Mutational analysis of a minibinder against CheW

The target was the chemotaxis protein CheW from Methanomicrobiales. CheW proteins couple chemoreceptors to the kinase CheA.

Target sequence: MDGYIEIVDFELGGEHYALDIHLVREIVEMKPITEIPRTPPYIKGIMNLRGEITTILSLNELLSVPEKMDGDRKIIVLVPETSQGSNVGMIVDDVHSVMHVPESDIDLSREGYGDEVTDYLRGIIKIRREGGGEEDELTSLILWLDMKRLLENFFADAART

The starting design was a helical minibinder of 63 residues: NSPDEERIRAAMEQLAEYLRAMGVSDEDAREFLEKLMENGFTPEDLRQLARFLEIIVERRRNQ

Co-folded model of the target and the binder:
């Protein structure tokens, strides 16, 4: 009925995460990144994307989640409104699919996870497999990220200047 | 196109200032800035990058 969200299902450190699709401008393959000298590890550098400069951040590093290099790494490019007018892309370990999730499948309680990840969750999405005539079975969890809050904390010092 | 050149120069000077504040050597800063010039970015793109470097400088001061 009404009351669903649309998300991009992606992977960090072997765990599934979700990002609201309306925050995503596009998803692109890894391309050469020009490193910015002496930047923190979470700033990987810049990329020329269709003639525009895009700053590339590691979402693994921002959330203190180990990188997994055996996936097909992608860059989730955010809409500028989410990153205060800046062109920002987030490297993730893999991108799976776009999902339509009923709000009834979302648990807004954020317990049992690491300190930094827990601070930036909007909720936990519960994925269930329908058994034809049997009770539904919980099969997996997806951690729904609050990307705006994550980036607001990152930009807070710059926004005051 | 003099106005765009002046804005690009100003943005590059600002980038150089932040790179120096981050402890980047003159040689490494020049190399990075030369790579930027080769790409032909707009003044607005360069200002956005400068804002990111400003964040880095400010976070180091607040540590």
């Amino acid at each position: 009925m009404d009351g669903y969200i649309e998300i991009v299902d992606f992977e960090l450190g072997g765990e599934h995460y979700a990002l609201d699709i309306h925050l995503v401008r596009e998803i692109v393959e890894m391309k050469p990144i020009t490193e910015i000298p002496r930047t923190p590890p979470y700033i990987k550098g810049i990329m020329n994307l269709r003639g525009e400069i895009t700053t590339i951040l590691s979402l693994n590093e921002l959330l203190s989640v180990p990188e997994k290099m055996d996936g097909d790494r992608k860059i989730i490019v955010l809409v500028p409104e989410t990153s205060q007018g800046s062109n920002v892309g987030m490297i993730v370990d893999d991108v799976h699919s776009v999902m339509h999730v009923p709000e009834s499948d979302i648990d807004l309680s954020r317990e049992g996870y690491g300190d930094e990840v827990t601070d930036y969750l909007r909720g936990i999405i519960k994925i269930r497999r329908e058994g034809g005539g049997e009770e539904d079975e919980l099969t997996s969890l997806i951690l729904w990220l609050d990307m705006k809050r994550l980036l607001e904390n990152f930009f807070a010092d710059a926004a005051r200047t | 196109n003099s106005p765009d050149e002046e804005r690009i120069r100003a943005a590059m000077e600002q980038l150089a200032e932040y790179l120096r504040a981050m402890g980047v050597s003159d040689e490494d800063a020049r190399e990075f800035l030369e790579k930027l010039m080769e790409n032909g970015f707009t003044p607005e793109d360069l200002r956005q990058l400068a804002r990111f470097l400003e964040i880095i400088v400010e976070r180091r001061r607040n540590q």

The site on the target combined a loop running from T34 to P40, strands bearing I46, N48, I53 and T55, a loop around G85, and a helix bearing F154 and F155. The binder met it mainly with its second and third helices and the loop between them. All structures and binding outcomes described here were predicted computationally, not measured. Each variant was made from the parent sequence, meaning the best design up to that point, and compared with it. Mutations always refer to the binder.

1. G23A, in the loop after helix 1, left the ranking essentially unchanged. Glycine had only grazed target R38, whereas alanine rested against it and formed a hydrogen bond through its backbone. These contacts brought no evident advantage, and the parent sequence was kept.

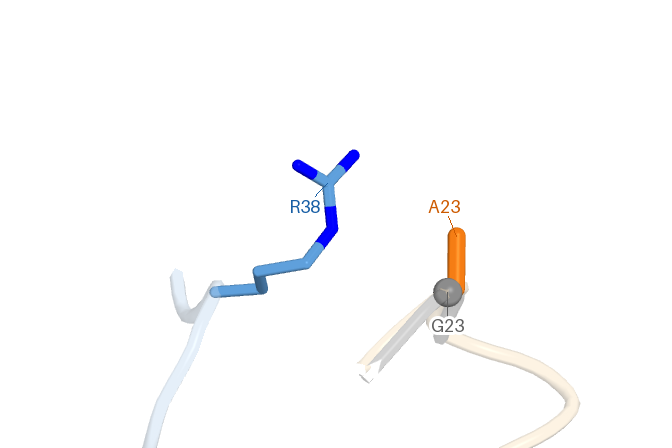
G23A beside target R38, with the old side chain in gray, the new one in orange and target residues in blue. Throughout, dashed lines are the polar contacts of just the one model drawn; only those that persist from model to model count as bonds in the text.

2. I56V, in helix 3, ranked about level with the parent sequence. Isoleucine had lain against target T39, P40 and I43, while valine, one carbon smaller, reached only P40. The extra reach apparently counted for little, and the mutation was not retained.

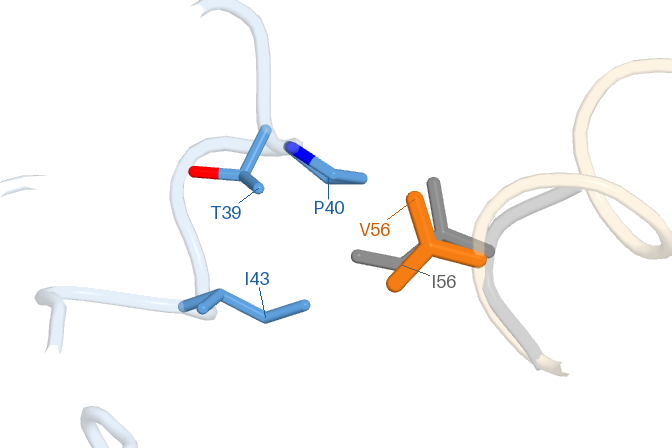
I56V with target T39, P40 and I43.

3. Q48I, in helix 3, was predicted to bind far worse. Glutamine had formed a hydrogen bond with the backbone of target G85, which a hydrocarbon side chain cannot do. The variant yielded no reliable model of the complex, so the missing bond was a plausible but unconfirmed cause. Q48 stayed.

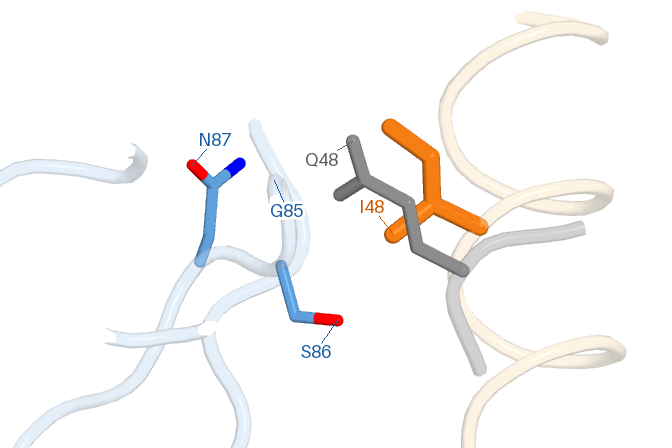
Q48I with target G85, S86 and N87.

4. The calculation neither favored nor disfavored F52M, in helix 3. Phenylalanine had contacted target T55, F154 and F155, and methionine kept T55 and F155. A flexible nonpolar chain thus seemed an adequate substitute for the ring, although the parent sequence remained in place.

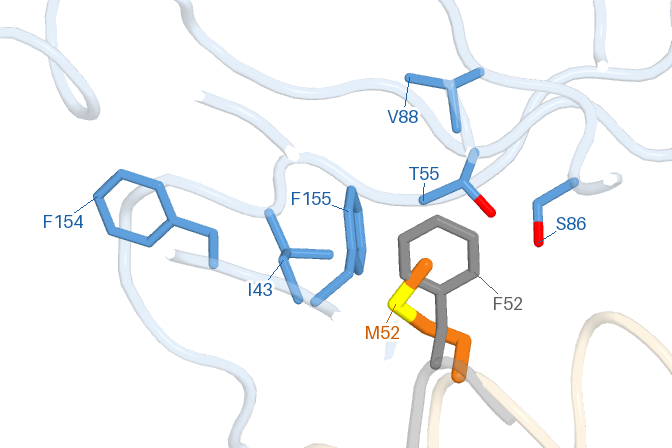
F52M among target I43, T55, S86, V88, F154 and F155.

5. F32M, in helix 2, ranked far lower and was discarded. The phenylalanine had covered target T34 through P37 as well as I46, and with methionine the binder could not be placed with confidence. The exchange tolerated at binder position 52 was costly here, perhaps because a broad, rigid ring was needed to span the target's loop and strand.

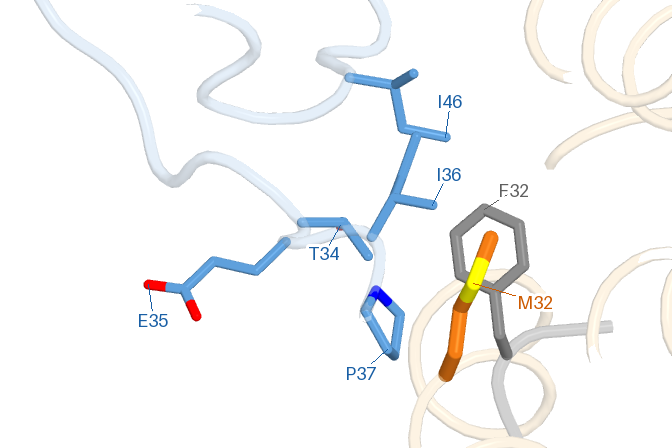
F32M with target T34, E35, I36, P37 and I46.

6. F32L in helix 2, combined with L49V and E58S in helix 3, was strongly disfavored by the calculation. In the parent sequence, L49 had lain on target I46 and I53, while E58 only brushed target A158 and T161. No dependable binding arrangement emerged, and the variant was dropped. Removal of the F32 ring was a likely contributor, given variant 5, but the three effects could not be separated.

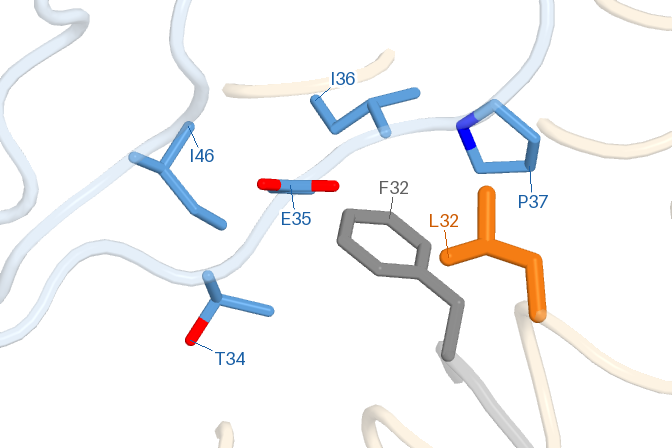
F32L with target T34, E35, I36, P37 and I46.

7. With L53N, in helix 3, predicted binding was much worse. Leucine had rested against target I36, and the asparagine variant had no well-defined placement. A polar amide probably suited these nonpolar surroundings poorly, and it may also have weakened the helix. Leucine was kept.

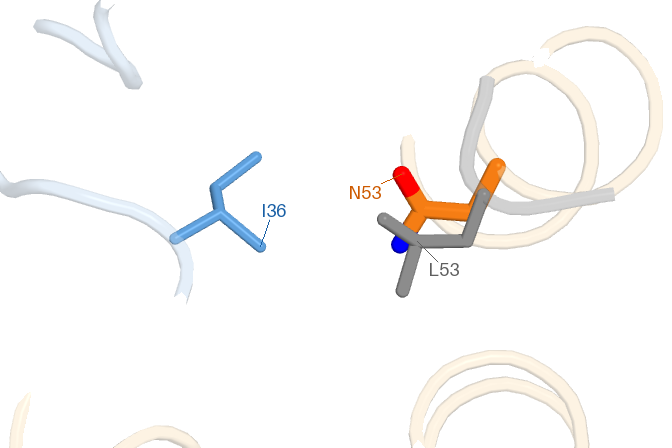
L53N beside target I36.

8. L19I in helix 1, together with F52N and R60Y in helix 3, ranked far below the parent sequence. L19 had been at the fringe of target I36 and P37, and R60 had bonded to the backbone of target R38 despite their like charges. The variant took away that arginine and put a polar group where F52 had met the target's phenylalanines. Either could have mattered, but no trustworthy complex was available to inspect. None of the three was retained.

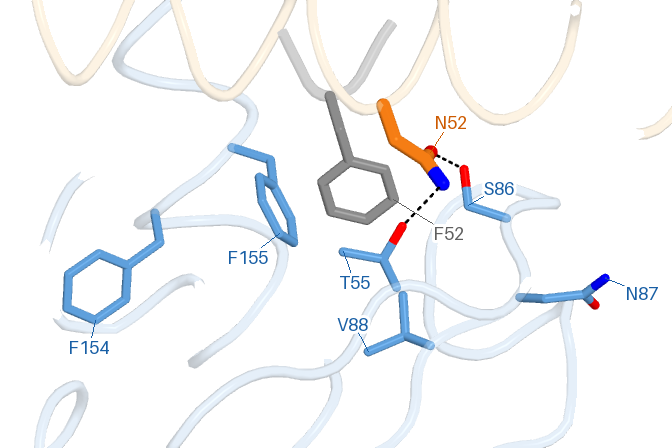
F52N with target T55, S86, N87, V88, F154 and F155.

9. L49F, in helix 3, was predicted to bind better. Phenylalanine kept the leucine's contacts with target I46 and I53 and extended to target I36. Binder L53 lost its own contact with I36, while binder F41 gained one with target G51. The larger ring appeared to cover this cluster of isoleucines more fully, and the variant became the parent sequence.

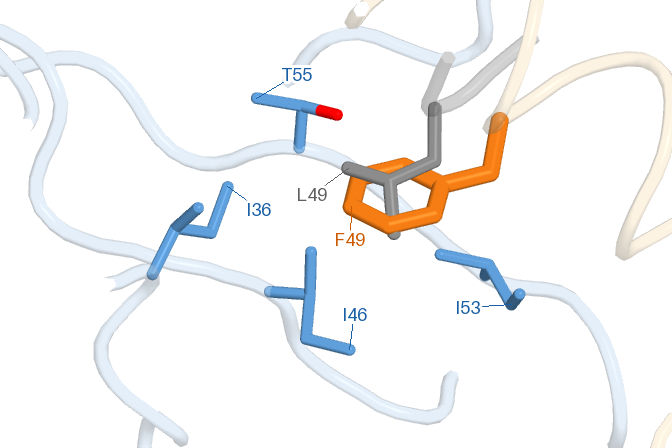
L49F with target I36, I46, I53 and T55.

10. L19F in helix 1, with F49M and F52Y in helix 3, ranked far lower. F19 settled against target P37, and Y52 formed a hydrogen bond with target S86 but gave up target I43, T55 and F154. M49 no longer reached target I53. Binder Y18 gained bonds to the target backbone from P37 to T39, while the bonds from binder G23 to target R38 and from binder N39 to target N48 disappeared. The new polar contacts apparently did not make up for the losses, and the variant was set aside.

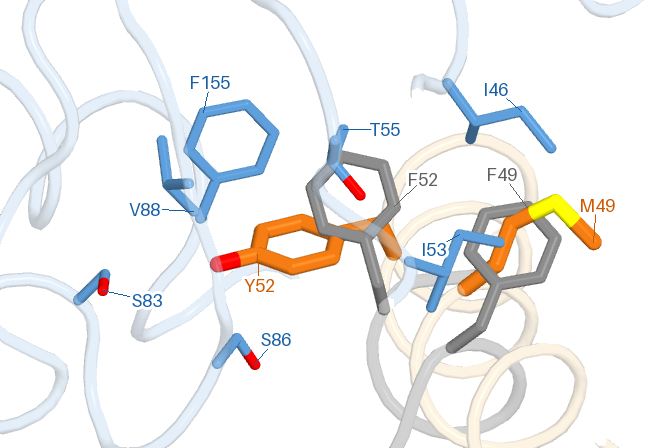
F52Y and F49M with target I46, I53, T55, S83, S86, V88 and F155.

11. The calculation favored E54R, in helix 3. Glutamate had made no consistent contact, and arginine only skimmed target A158. Elsewhere, binder D45 gained hydrogen bonds to target N87 and the backbone of target I53, and binder K35 left target T34. The arginine's own contacts did not explain the gain, which may have come from the charge reversal or a small shift in how the binder sat. This variant became the parent sequence.

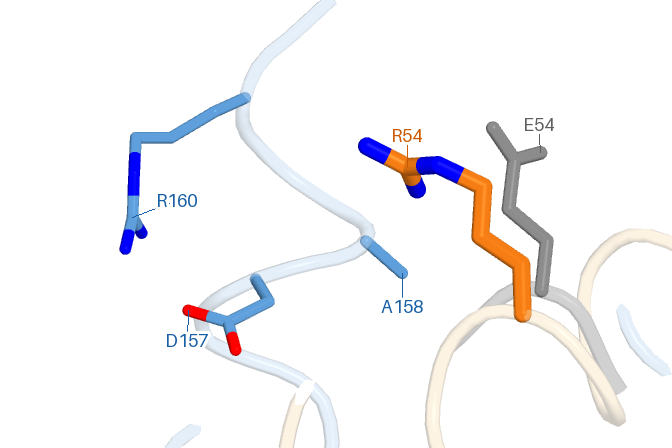
E54R with target D157, A158 and R160.

12. R59K, in helix 3, made no appreciable difference to the ranking. Arginine had lain against target F154 and bonded to its backbone, whereas lysine lay against target F155. Binder L36 gained contact with target I46, while binder D45 lost its bond to target N87, and binder I55 and I56 each lost some packing. Either long, basic side chain seemed acceptable, and the parent sequence was unchanged.

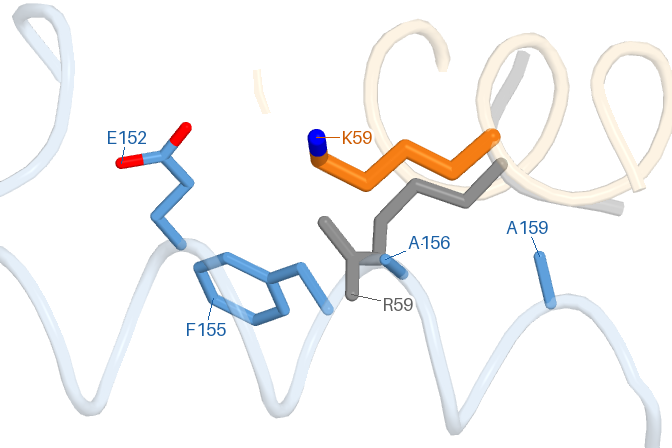
R59K, with the old binder laid onto the new pose, near target E152, F155, A156 and A159.

13. I55S, in helix 3, was predicted to bind worse. Isoleucine had fitted against target F154, F155 and A158, but serine hardly reached F155. Binder D45 also lost its hydrogen bonds to target I53 and N87. A small polar residue probably left the nonpolar face of the target helix poorly covered, and I55 was kept.

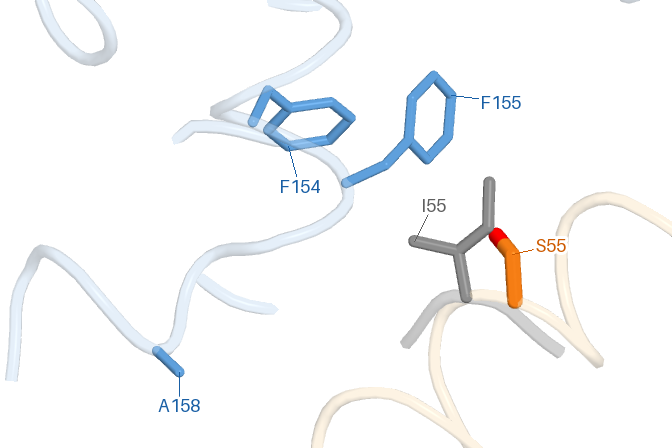
I55S with target F154, F155 and A158.

14. L19P in helix 1, with F49I and R60A in helix 3, fell far below the parent sequence in rank. Neither P19 nor A60 held any lasting contact, so the bond from position 60 to the backbone of target R38 was gone. I49 retained target I46 and I53 but not I36, and binder N39 lost its bond to target N48. Proline may also have distorted helix 1. No single mutation could be blamed, and all were dropped.

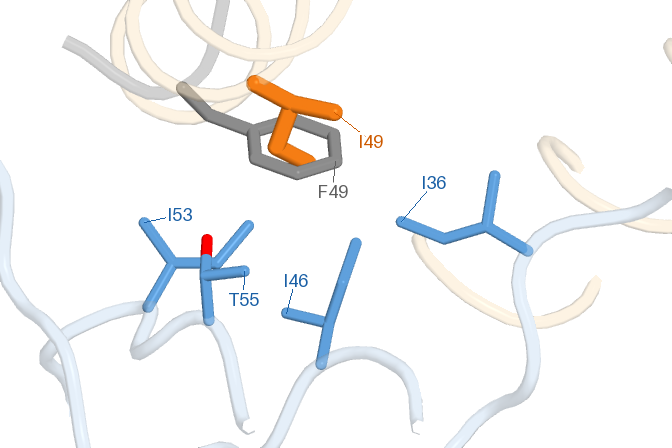
F49I with target I36, I46, I53 and T55.

15. M22Y in helix 1, with R60I and N62R in helix 3, was heavily disfavored. Y22 lay against target R38 and, like methionine, formed a hydrogen bond with it. I60 traded the arginine's bond to R38 for contact with target P40, and R62 stayed peripheral, near target A158, A159 and T161. Binder D45 lost its bonds to target I53 and N87. Removing R60 may have contributed, as in variants 8 and 14, but it was never tested alone. The parent sequence stood.

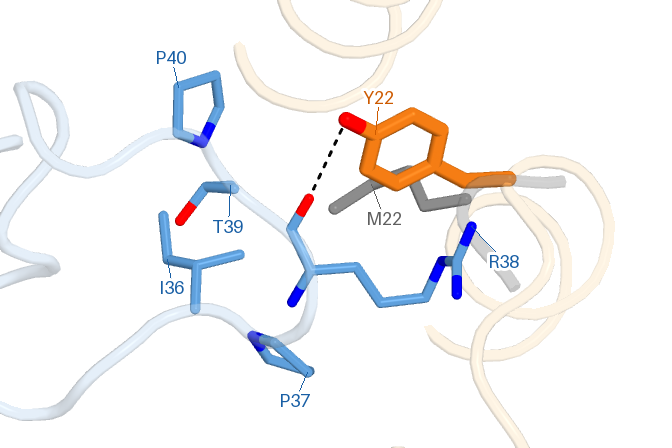
M22Y with target I36, P37, R38, T39 and P40.

16. M22L in helix 1, F41Y in the loop between helices 2 and 3, and R59K in helix 3 together ranked higher. L22 lost the backbone hydrogen bond to target R38 and only brushed R38 and T39. Y41 kept the phenylalanine's contacts with target N48, G51, E52 and I53. K59 preserved the bond to the backbone of target F154 and added contact with target D157, while binder I56 also reached F154. R59K alone had been neutral, so the gain probably involved the other mutations or the combination. All three were carried forward.

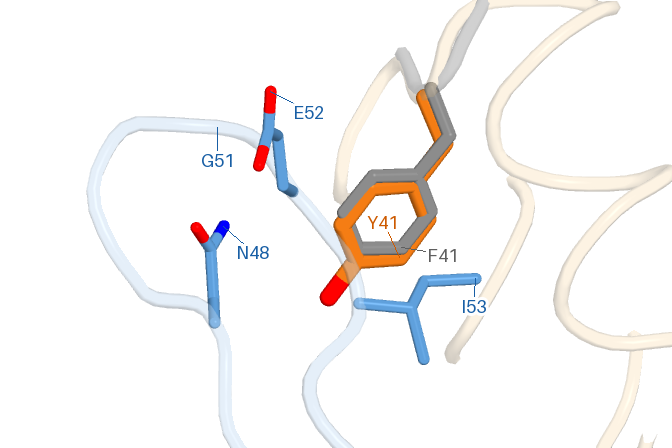
F41Y with target N48, G51, E52 and I53.

Variant 16 was the best design overall. It carried M22L, F41Y, L49F, E54R and R59K, had a confidently modelled interface, and was predicted to bind far better than the starting design.

Final sequence: NSPDEERIRAAMEQLAEYLRALGVSDEDAREFLEKLMENGYTPEDLRQFARFLRIIVEKRRNQ

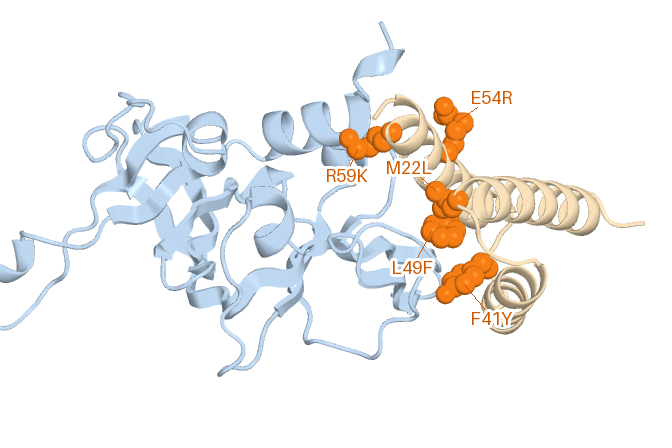
The final complex, with the target in pale blue, the binder in pale orange and side chains that differ from the start as orange spheres.

The predictions favored a binder that covered two nonpolar patches on CheW. The first, around target I36, P37, I46 and I53, was best served by phenylalanine at binder positions 32 and 49, with leucine at 53. An aromatic ring at binder position 41 lay alongside, over target N48 and G51 to I53. The second, around target I43, F154 and F155, took phenylalanine or methionine at binder position 52, isoleucine at 55, and isoleucine or valine at 56.

Around these patches, the favored design made hydrogen bonds from binder Q48 and D45 to target I53 and N87, from binder N39 to target N48, and from binder R60 to the backbone of target R38. Of these binder residues, only Q48 was tested alone. Arginine was preferred to glutamate at binder position 54, and either arginine or lysine served at 59. The calculations argued against removing the ring at 32, placing small polar residues at 53 or 55, and replacing the glutamine at 48 with a nonpolar side chain such as isoleucine. Every variant that altered L19 or R60 also ranked far lower, though always with other mutations present.